The target was an AcrR family DNA-binding transcriptional regulator from Bacteroidota.

Target sequence: MENKKTRDEILSAYMNHLLEKGLRPASVYAFARDLEMEEAGFYKHFGSFEALEKAVFKAFFDQSMQLLAQNKEYHDFDAKNKVIAFYYTFFEVLKANRSYVLLALNDKKDKLKVLASLSELKKAFSEYIAGLEIETPKLPHDKIEKVKERSLRESAWAQLLFTLRFWIEDTSADFEKTDVFIEKSVNTAFALLDATTLNSVFDLGKFLYHEKIMSN

Starting minibinder sequence: LTVRELFDAVARRSAAGLDNDDDHSHSSKTHQLLREGVRLFVRQAYERARAAGEPPSLPPAELIAQ

The predicted pose of the binder on its target:
């Protein structure tokens, strides 16, 4: 009984360890001992600390979806307002956990490790985008239509990654620049589904270029 | 305003087609209300978890629900 921990208890214990110590546990053995659980109990839920960290970012997504799902008004929003509401919710959840996020992603040297840590979030977010059934111009062939649908999901993921990077580097009060970036970038993304996409892409690029140059 | 009142206002404005104010230098009114509603809701959920003695990292789903 005392040796059994739920998956969520293990996740919370790891997050609190990272917040308190600033470093991962020295080993799974040491971490399990600190929790008064058997090491096998950890491996029942996670194969490594890397797997656990992926699960934490998925948990931030799941928490955001749980918050949104409890609101009947959200279910009546159009796709654009649903995406904006998700972004605001997700980044409020991240803001409440900012010290953990910075510690877990404190790896400006190894972008591949950062992307790997986010792989479960990517899967969940991509499925969310697919389920929104965002209206797009139909294309004449099924194979071309499938490429468009995959490109939509990958573009949406790239946008979330850019927003995450923007937020990590945002030093404005209460991260208000990130809120502006969310609104403008989501509006631009939905405008790209229209006939005049090139001008909207250049407008977004100009904004990002100016923010990067002017903020430095 | 309460969280419900803020989200009700967003839903009414969206149903009336008021999402896309033309002021590109500022957030639209609908999106300002949405942001405020989300911020208040998430803060309240975390405050309830803290009052119940939960750590600040990931509050239980039950406390987030109410």
């Amino acid at each position: 009984m005392e040796n059994k921990k739920t998956r969520d208890e293990i996740l919370s214990a790891y997050m609190n360890h990272l917040l308190e110590k600033g470093l991962r546990p020295a080993s799974v053995y040491a971490f399990a001992r600190d929790l008064e659980m058997e090491e096998a109990g950890f491996y029942k839920h996670f194969g490594s600390f890397e797997a656990l960290e992926k699960a934490v970012f998925k948990a931030f997504f799941d928490q955001s979806m749980q918050l949104l799902a409890q609101n009947k008004e959200y279910h009546d929003f159009d796709a654009k307002n649903k995406v904006i509401a998700f972004y605001y919710t997700f980044f409020e959840v991240l803001k409440a956990n900012r010290s953990y996020v910075l510690l877990a992603l404190n790896d400006k040297k190894d972008k591949l490790k950062v992307l790997a840590s986010l792989s479960e979030l990517k899967k969940a977010f991509s499925e969310y985008i697919a389920g929104l059934e965002i209206e797009t111009p139909k294309l004449p062939h099924d194979k071309i239509e499938k490429v468009k649908e995959r490109s939509l999901r990958e573009s949406a993921w790239a946008q979330l990654l850019f927003t995450l990077r923007f937020w990590i580097e945002d030093t404005s009060a209460d991260f208000e620049k990130t809120d502006v970036f969310i609104e403008k970038s989501v509006n631009t993304a939905f405008a790209l589904l229209d006939a005049t996409t090139l001008n909207s892409v250049f407008d977004l690029g100009k904004f990002l270029y100016h923010e990067k140059i002017m903020s430095n | 305003l309460t969280v419900r009142e803020l989200f009700d206002a967003v839903a009414r404005r969206s149903a009336a087609g008021l999402d896309n104010d033309d002021d590109h230098s500022h957030s639209s009114k609908t999106h300002q209300l949405l942001r405020e509603g989300v911020r208040l809701f998430v803060r309240q959920a975390y405050e309830r978890a803290r009052a119940a003695g939960e750590p600040p990292s990931l509050p239980p789903a039950e406390l987030i629900a109410q």

The binding outcomes below rest on predicted structures, so both were computed rather than measured.

The first design put L34S into the starting binder, which served as the initial reference. The short version: likely far worse binding. L34, on the binder's second helix, had nestled against the target's F77, I84, A85 and Y88, and with serine there the binder could not be placed reliably. A small hydroxyl side chain probably left this hydrophobic patch uncovered.

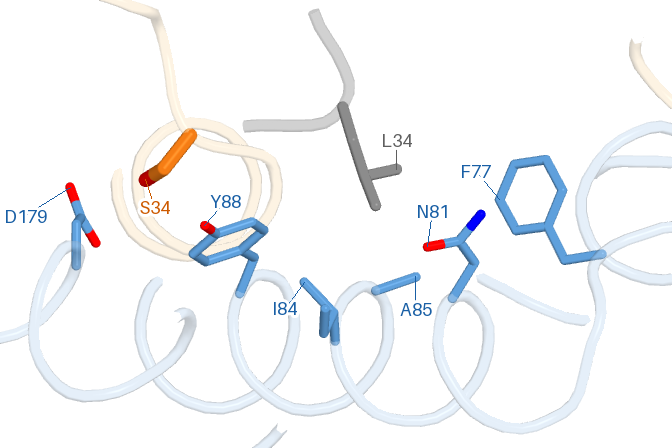
L34S laid onto the reference pose, with the old side chain in gray, the new one in orange and target residues, including F77, I84, A85 and Y88, in blue. In every panel, a dashed line is a polar contact in that particular model; the description keeps to bonds found in a majority of the models.

The call for F7T/S27K was that predicted binding fell sharply. In the reference, F7 on the first helix lay against the target's N71 and E73, while the binder's loop residue S27 hydrogen-bonded to target E183. The variant gave no trustworthy complex. Losing the aromatic ring may have mattered, but the two mutations could not be judged separately.

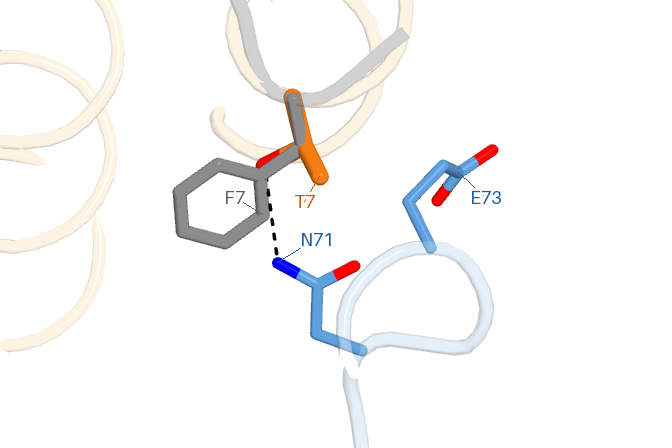
F7T beside target N71 and E73.

One would have expected the Y46F/L58E design to bind about as tightly as the reference, which stayed in place. On the second helix, F46 kept the tyrosine's contact with target A96, suggesting that the ring sufficed there. In the following loop, L58 had rested on the target's M15, F60 and Q63, whereas E58 found no stable partner. Hydrogen bonds to target Q63, N81 and N97 also disappeared, but binder V38, F41 and P59 picked up packing against target A85, N71 and M15, respectively, which may have offset the losses.

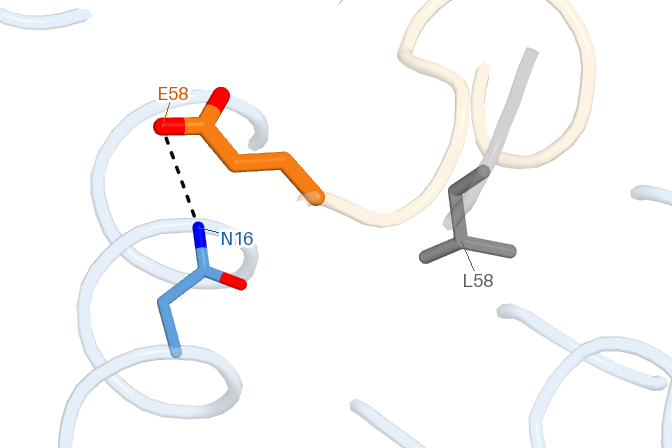
L58E near target N16, with the old binder laid onto the new pose.

For F7R, the short version was likely worse binding. The phenyl ring that had leaned on target N71 and E73 gave way to a flexible, positively charged chain, and no dependable binding arrangement emerged. Arginine can pair with glutamate, but that possibility apparently did not make up for the ring.

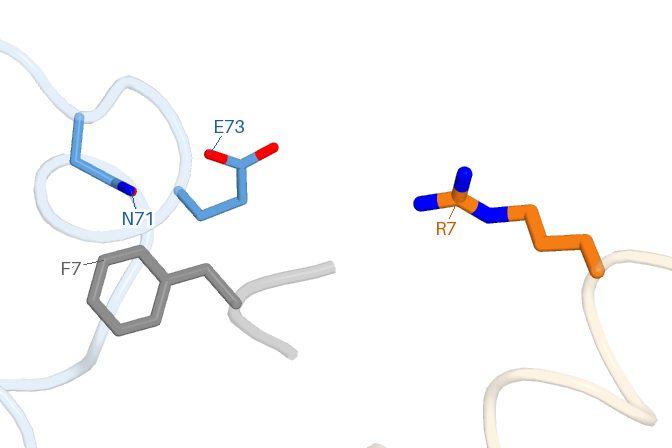
F7R laid onto the reference pose, beside target N71 and E73.

The call for F7K was that modelled binding went down. Lysine also left the binder's placement uncertain. Taken together, the two single mutations suggested that the target surface at N71 and E73 preferred a flat, nonpolar face to a complementary charge.

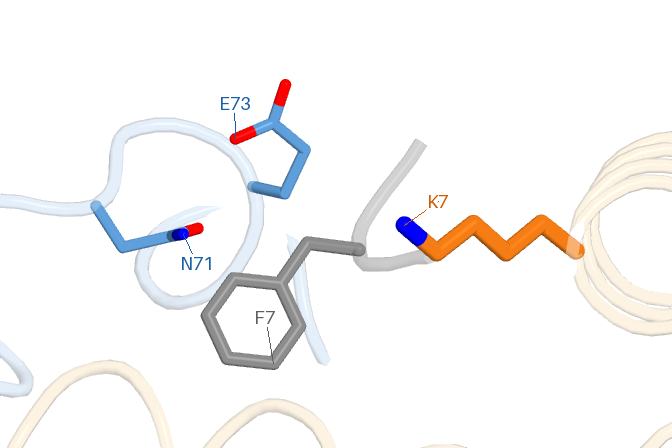
F7K laid onto the reference pose, beside target N71 and E73.

The Y46I design was expected to bind more weakly than the reference. Y46 had covered target A96, and with isoleucine the complex could not be modelled with confidence. Since phenylalanine had preserved that contact, the shorter, branched isoleucine perhaps lacked the reach or shape of an aromatic ring.

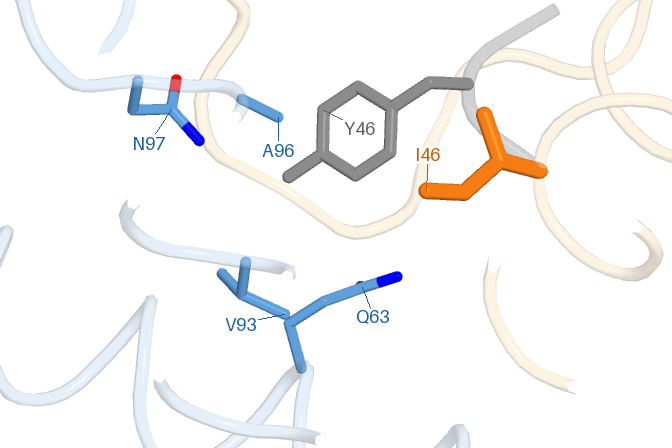
Y46I with target Q63, V93, A96 and N97.

Next came R4P/A45F, and the short version was likely far better binding. A45, on the second helix, had only grazed target L67, whereas F45 packed against both Q63 and L67. Near the start of the first helix, R4 had lacked a consistent partner, and P4 merely brushed target E73. Elsewhere, binder F41 gained contact with target N71 and binder L58 with target A59, while binder I64 shifted from target Q63 to Q66.

A ring filling space that alanine had left empty was a plausible explanation, although proline can also suit the first turn of a helix, and neither mutation was tested alone. Both were carried forward in the new reference.

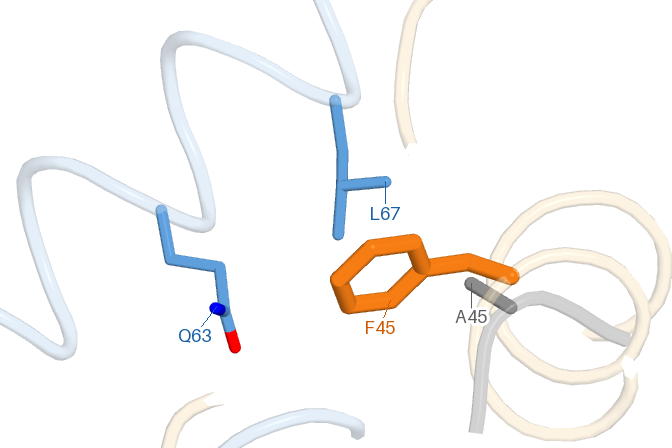
A45F beside target Q63 and L67.

For S27L, the call was that predicted binding went up. In the current reference, this loop serine made only glancing contact with target E183. Leucine lay across the target's D179, V180 and E183, probably benefiting from the valine and the carbon stems of the acidic side chains. Even a charged patch can offer nonpolar surface. Binder F7 also reached target Y74, and binder D19 gained a hydrogen bond to target N81. This design became the reference.

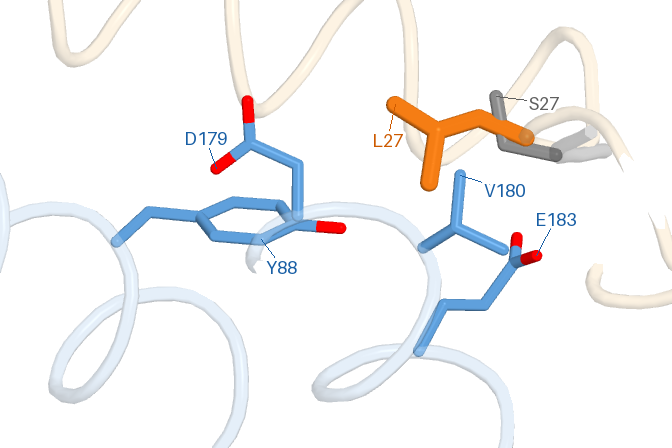
S27L with target Y88, D179, V180 and E183.

One would have expected V3I to weaken binding relative to that reference. At this first-helix position, valine and isoleucine alike only skimmed target N71, so the local contacts did not explain the result. Farther away, binder F7 lost its contact with target Y74 and binder F41 with target L68, hinting at a small shift in how the helices sat.

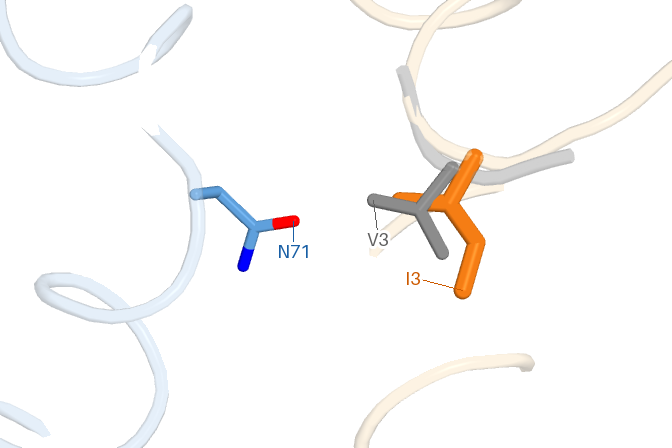
V3I beside target N71.

The short version for S28H was likely worse binding. The loop serine had hydrogen-bonded to target E183 through both its backbone and its side chain. Histidine kept a side-chain bond and pressed against E183, but lost the backbone bond. New contacts appeared elsewhere, including a hydrogen bond from binder H31 to target Y88, while binder S14 lost its bond to target N81 and binder F7 left target Y74. The compact serine probably let the loop sit more favorably.

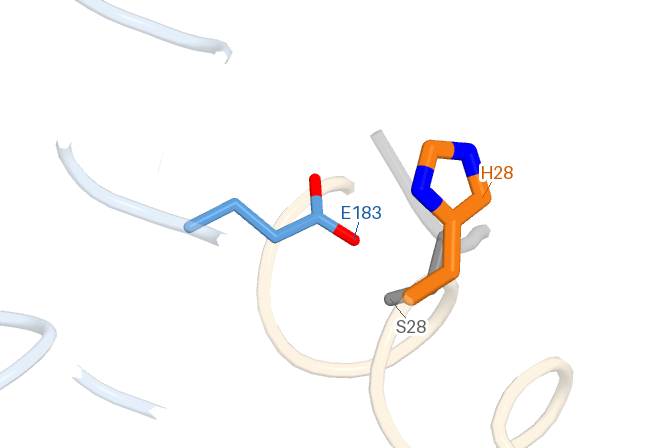
S28H beside target E183.

The call for L34R was a steep drop in predicted binding. Leucine's fit against target F77, I84, A85 and Y88 gave way to an unreliable model of the complex. Arginine had the bulk that serine lacked, but burying its charge would be costly. Both results pointed to a need for a nonpolar side chain here.

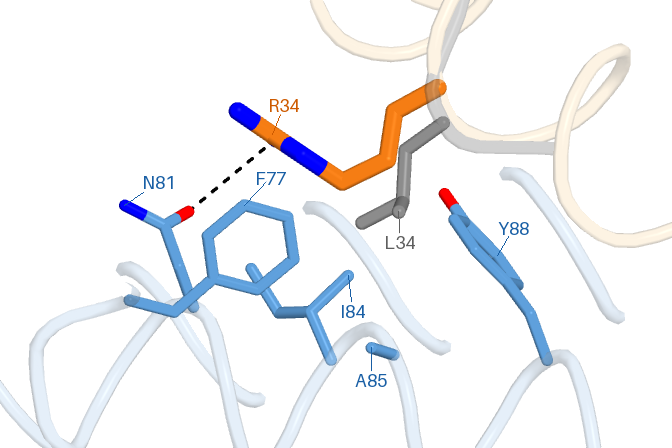
L34R among target F77, N81, I84, A85 and Y88.

The S57L design was expected to bind about as tightly as the reference, and it was not kept. S57, in the loop after the second helix, had touched target M15 and hydrogen-bonded to target N16. Leucine gave up that bond and packed against the target's M15 and L19. The extra nonpolar contact and the lost polar one seemed to cancel.

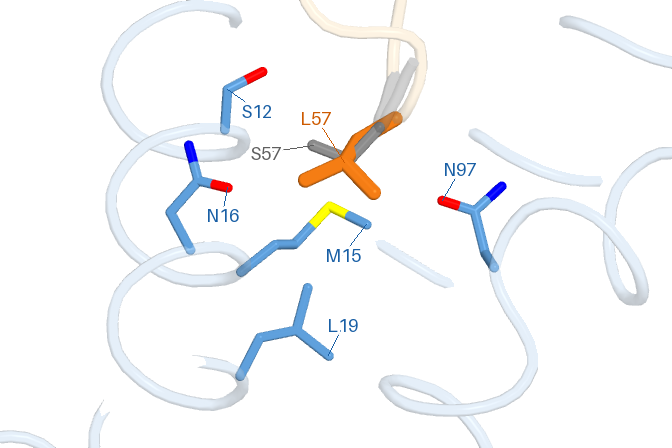
S57L with target S12, M15, N16, L19 and N97.

For V38L, the short version was likely far worse binding. V38, in the middle of the second helix, had fitted against target Y88 and T89, and the leucine variant yielded no convincing pose. Leucine is only one carbon larger, but it branches farther from the backbone and may have crowded a close-fitting site.

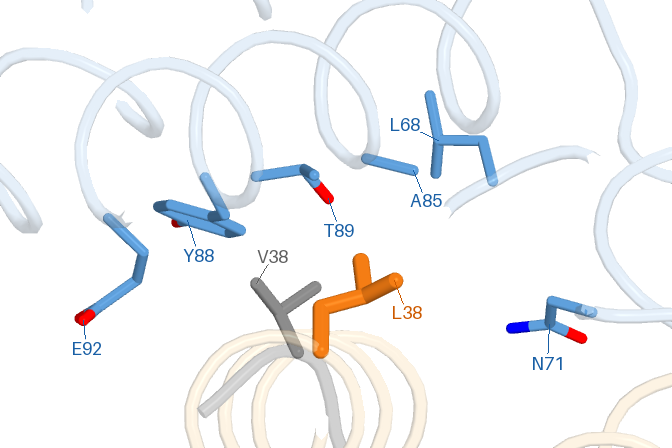
V38L among target residues including A85, Y88, T89 and E92.

The call for H26F/F41A was that computed binding declined. In the binder's loop, H26 had made a backbone hydrogen bond to target K184, whereas F26 only brushed the target's V180, E183 and K184. On the second helix, F41 had spanned target L67, L68, N71 and T89, and alanine retained just a light touch on L67. Binder D19 also lost its bond to target N81. Removing such a well-surrounded ring looked costly, but either mutation could have contributed.

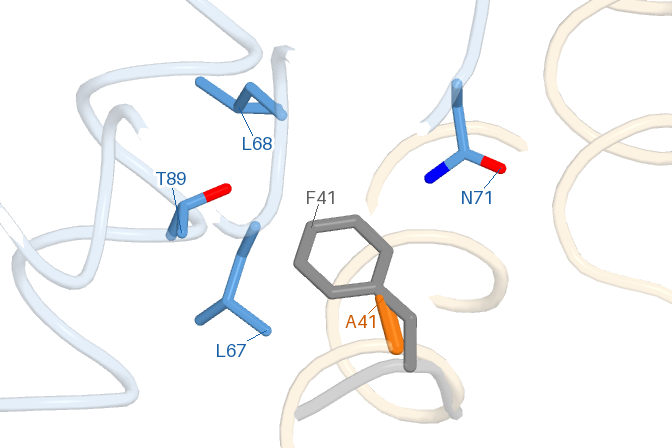
F41A with target L67, L68, N71 and T89.

One would have expected the S57Q design to bind more tightly than the reference. Glutamine gave up serine's bond to target N16 and, like leucine, packed against target M15 and L19, but it also formed a hydrogen bond with target S12 that involved the backbone. Because leucine had left predicted binding unchanged, the advantage probably came from combining reach with a polar interaction. The mutation was kept.

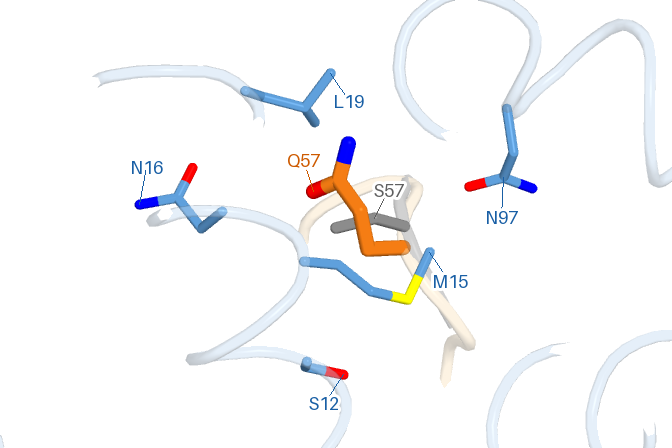
S57Q with target S12, M15, N16, L19 and N97.

The best design overall carried R4P/S27L/A45F/S57Q and was predicted to bind far better than the starting binder.

Final sequence: LTVPELFDAVARRSAAGLDNDDDHSHLSKTHQLLREGVRLFVRQFYERARAAGEPPQLPPAELIAQ

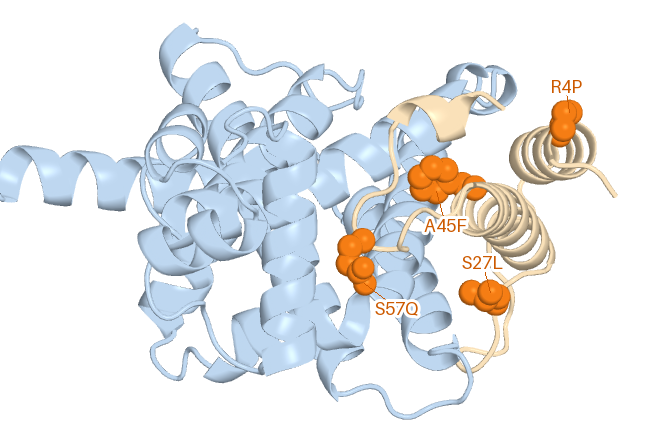
The whole final complex, with the target in pale blue, the binder in pale orange and the side chains of R4P/S27L/A45F/S57Q as orange spheres.

For this target, the predictions favored a binder whose second helix presented a closely fitted nonpolar face. That meant leucine at 34 against target F77, I84, A85 and Y88, a compact valine at 38 against target Y88 and T89, and an aromatic ring at 46 over target A96. Phenylalanines at 41 and 45 around target L67 also appeared useful, though the evidence for each came from a double mutation. On the same helix, H31 hydrogen-bonded to target N81 and E183, and R35 and R39 formed salt bridges with the target's acidic residues, but these positions were never varied.

Around that core, the predictions favored phenylalanine at binder position 7, leucine at 27 to cover target V180, a small hydrogen-bonding serine at 28 beside target E183, and glutamine at 57 to supply both packing and a hydrogen bond. They argued against polar or charged residues at 34, positive charge at 7, extra bulk at 3, 28 or 38, and stripping aromatic rings from the interface.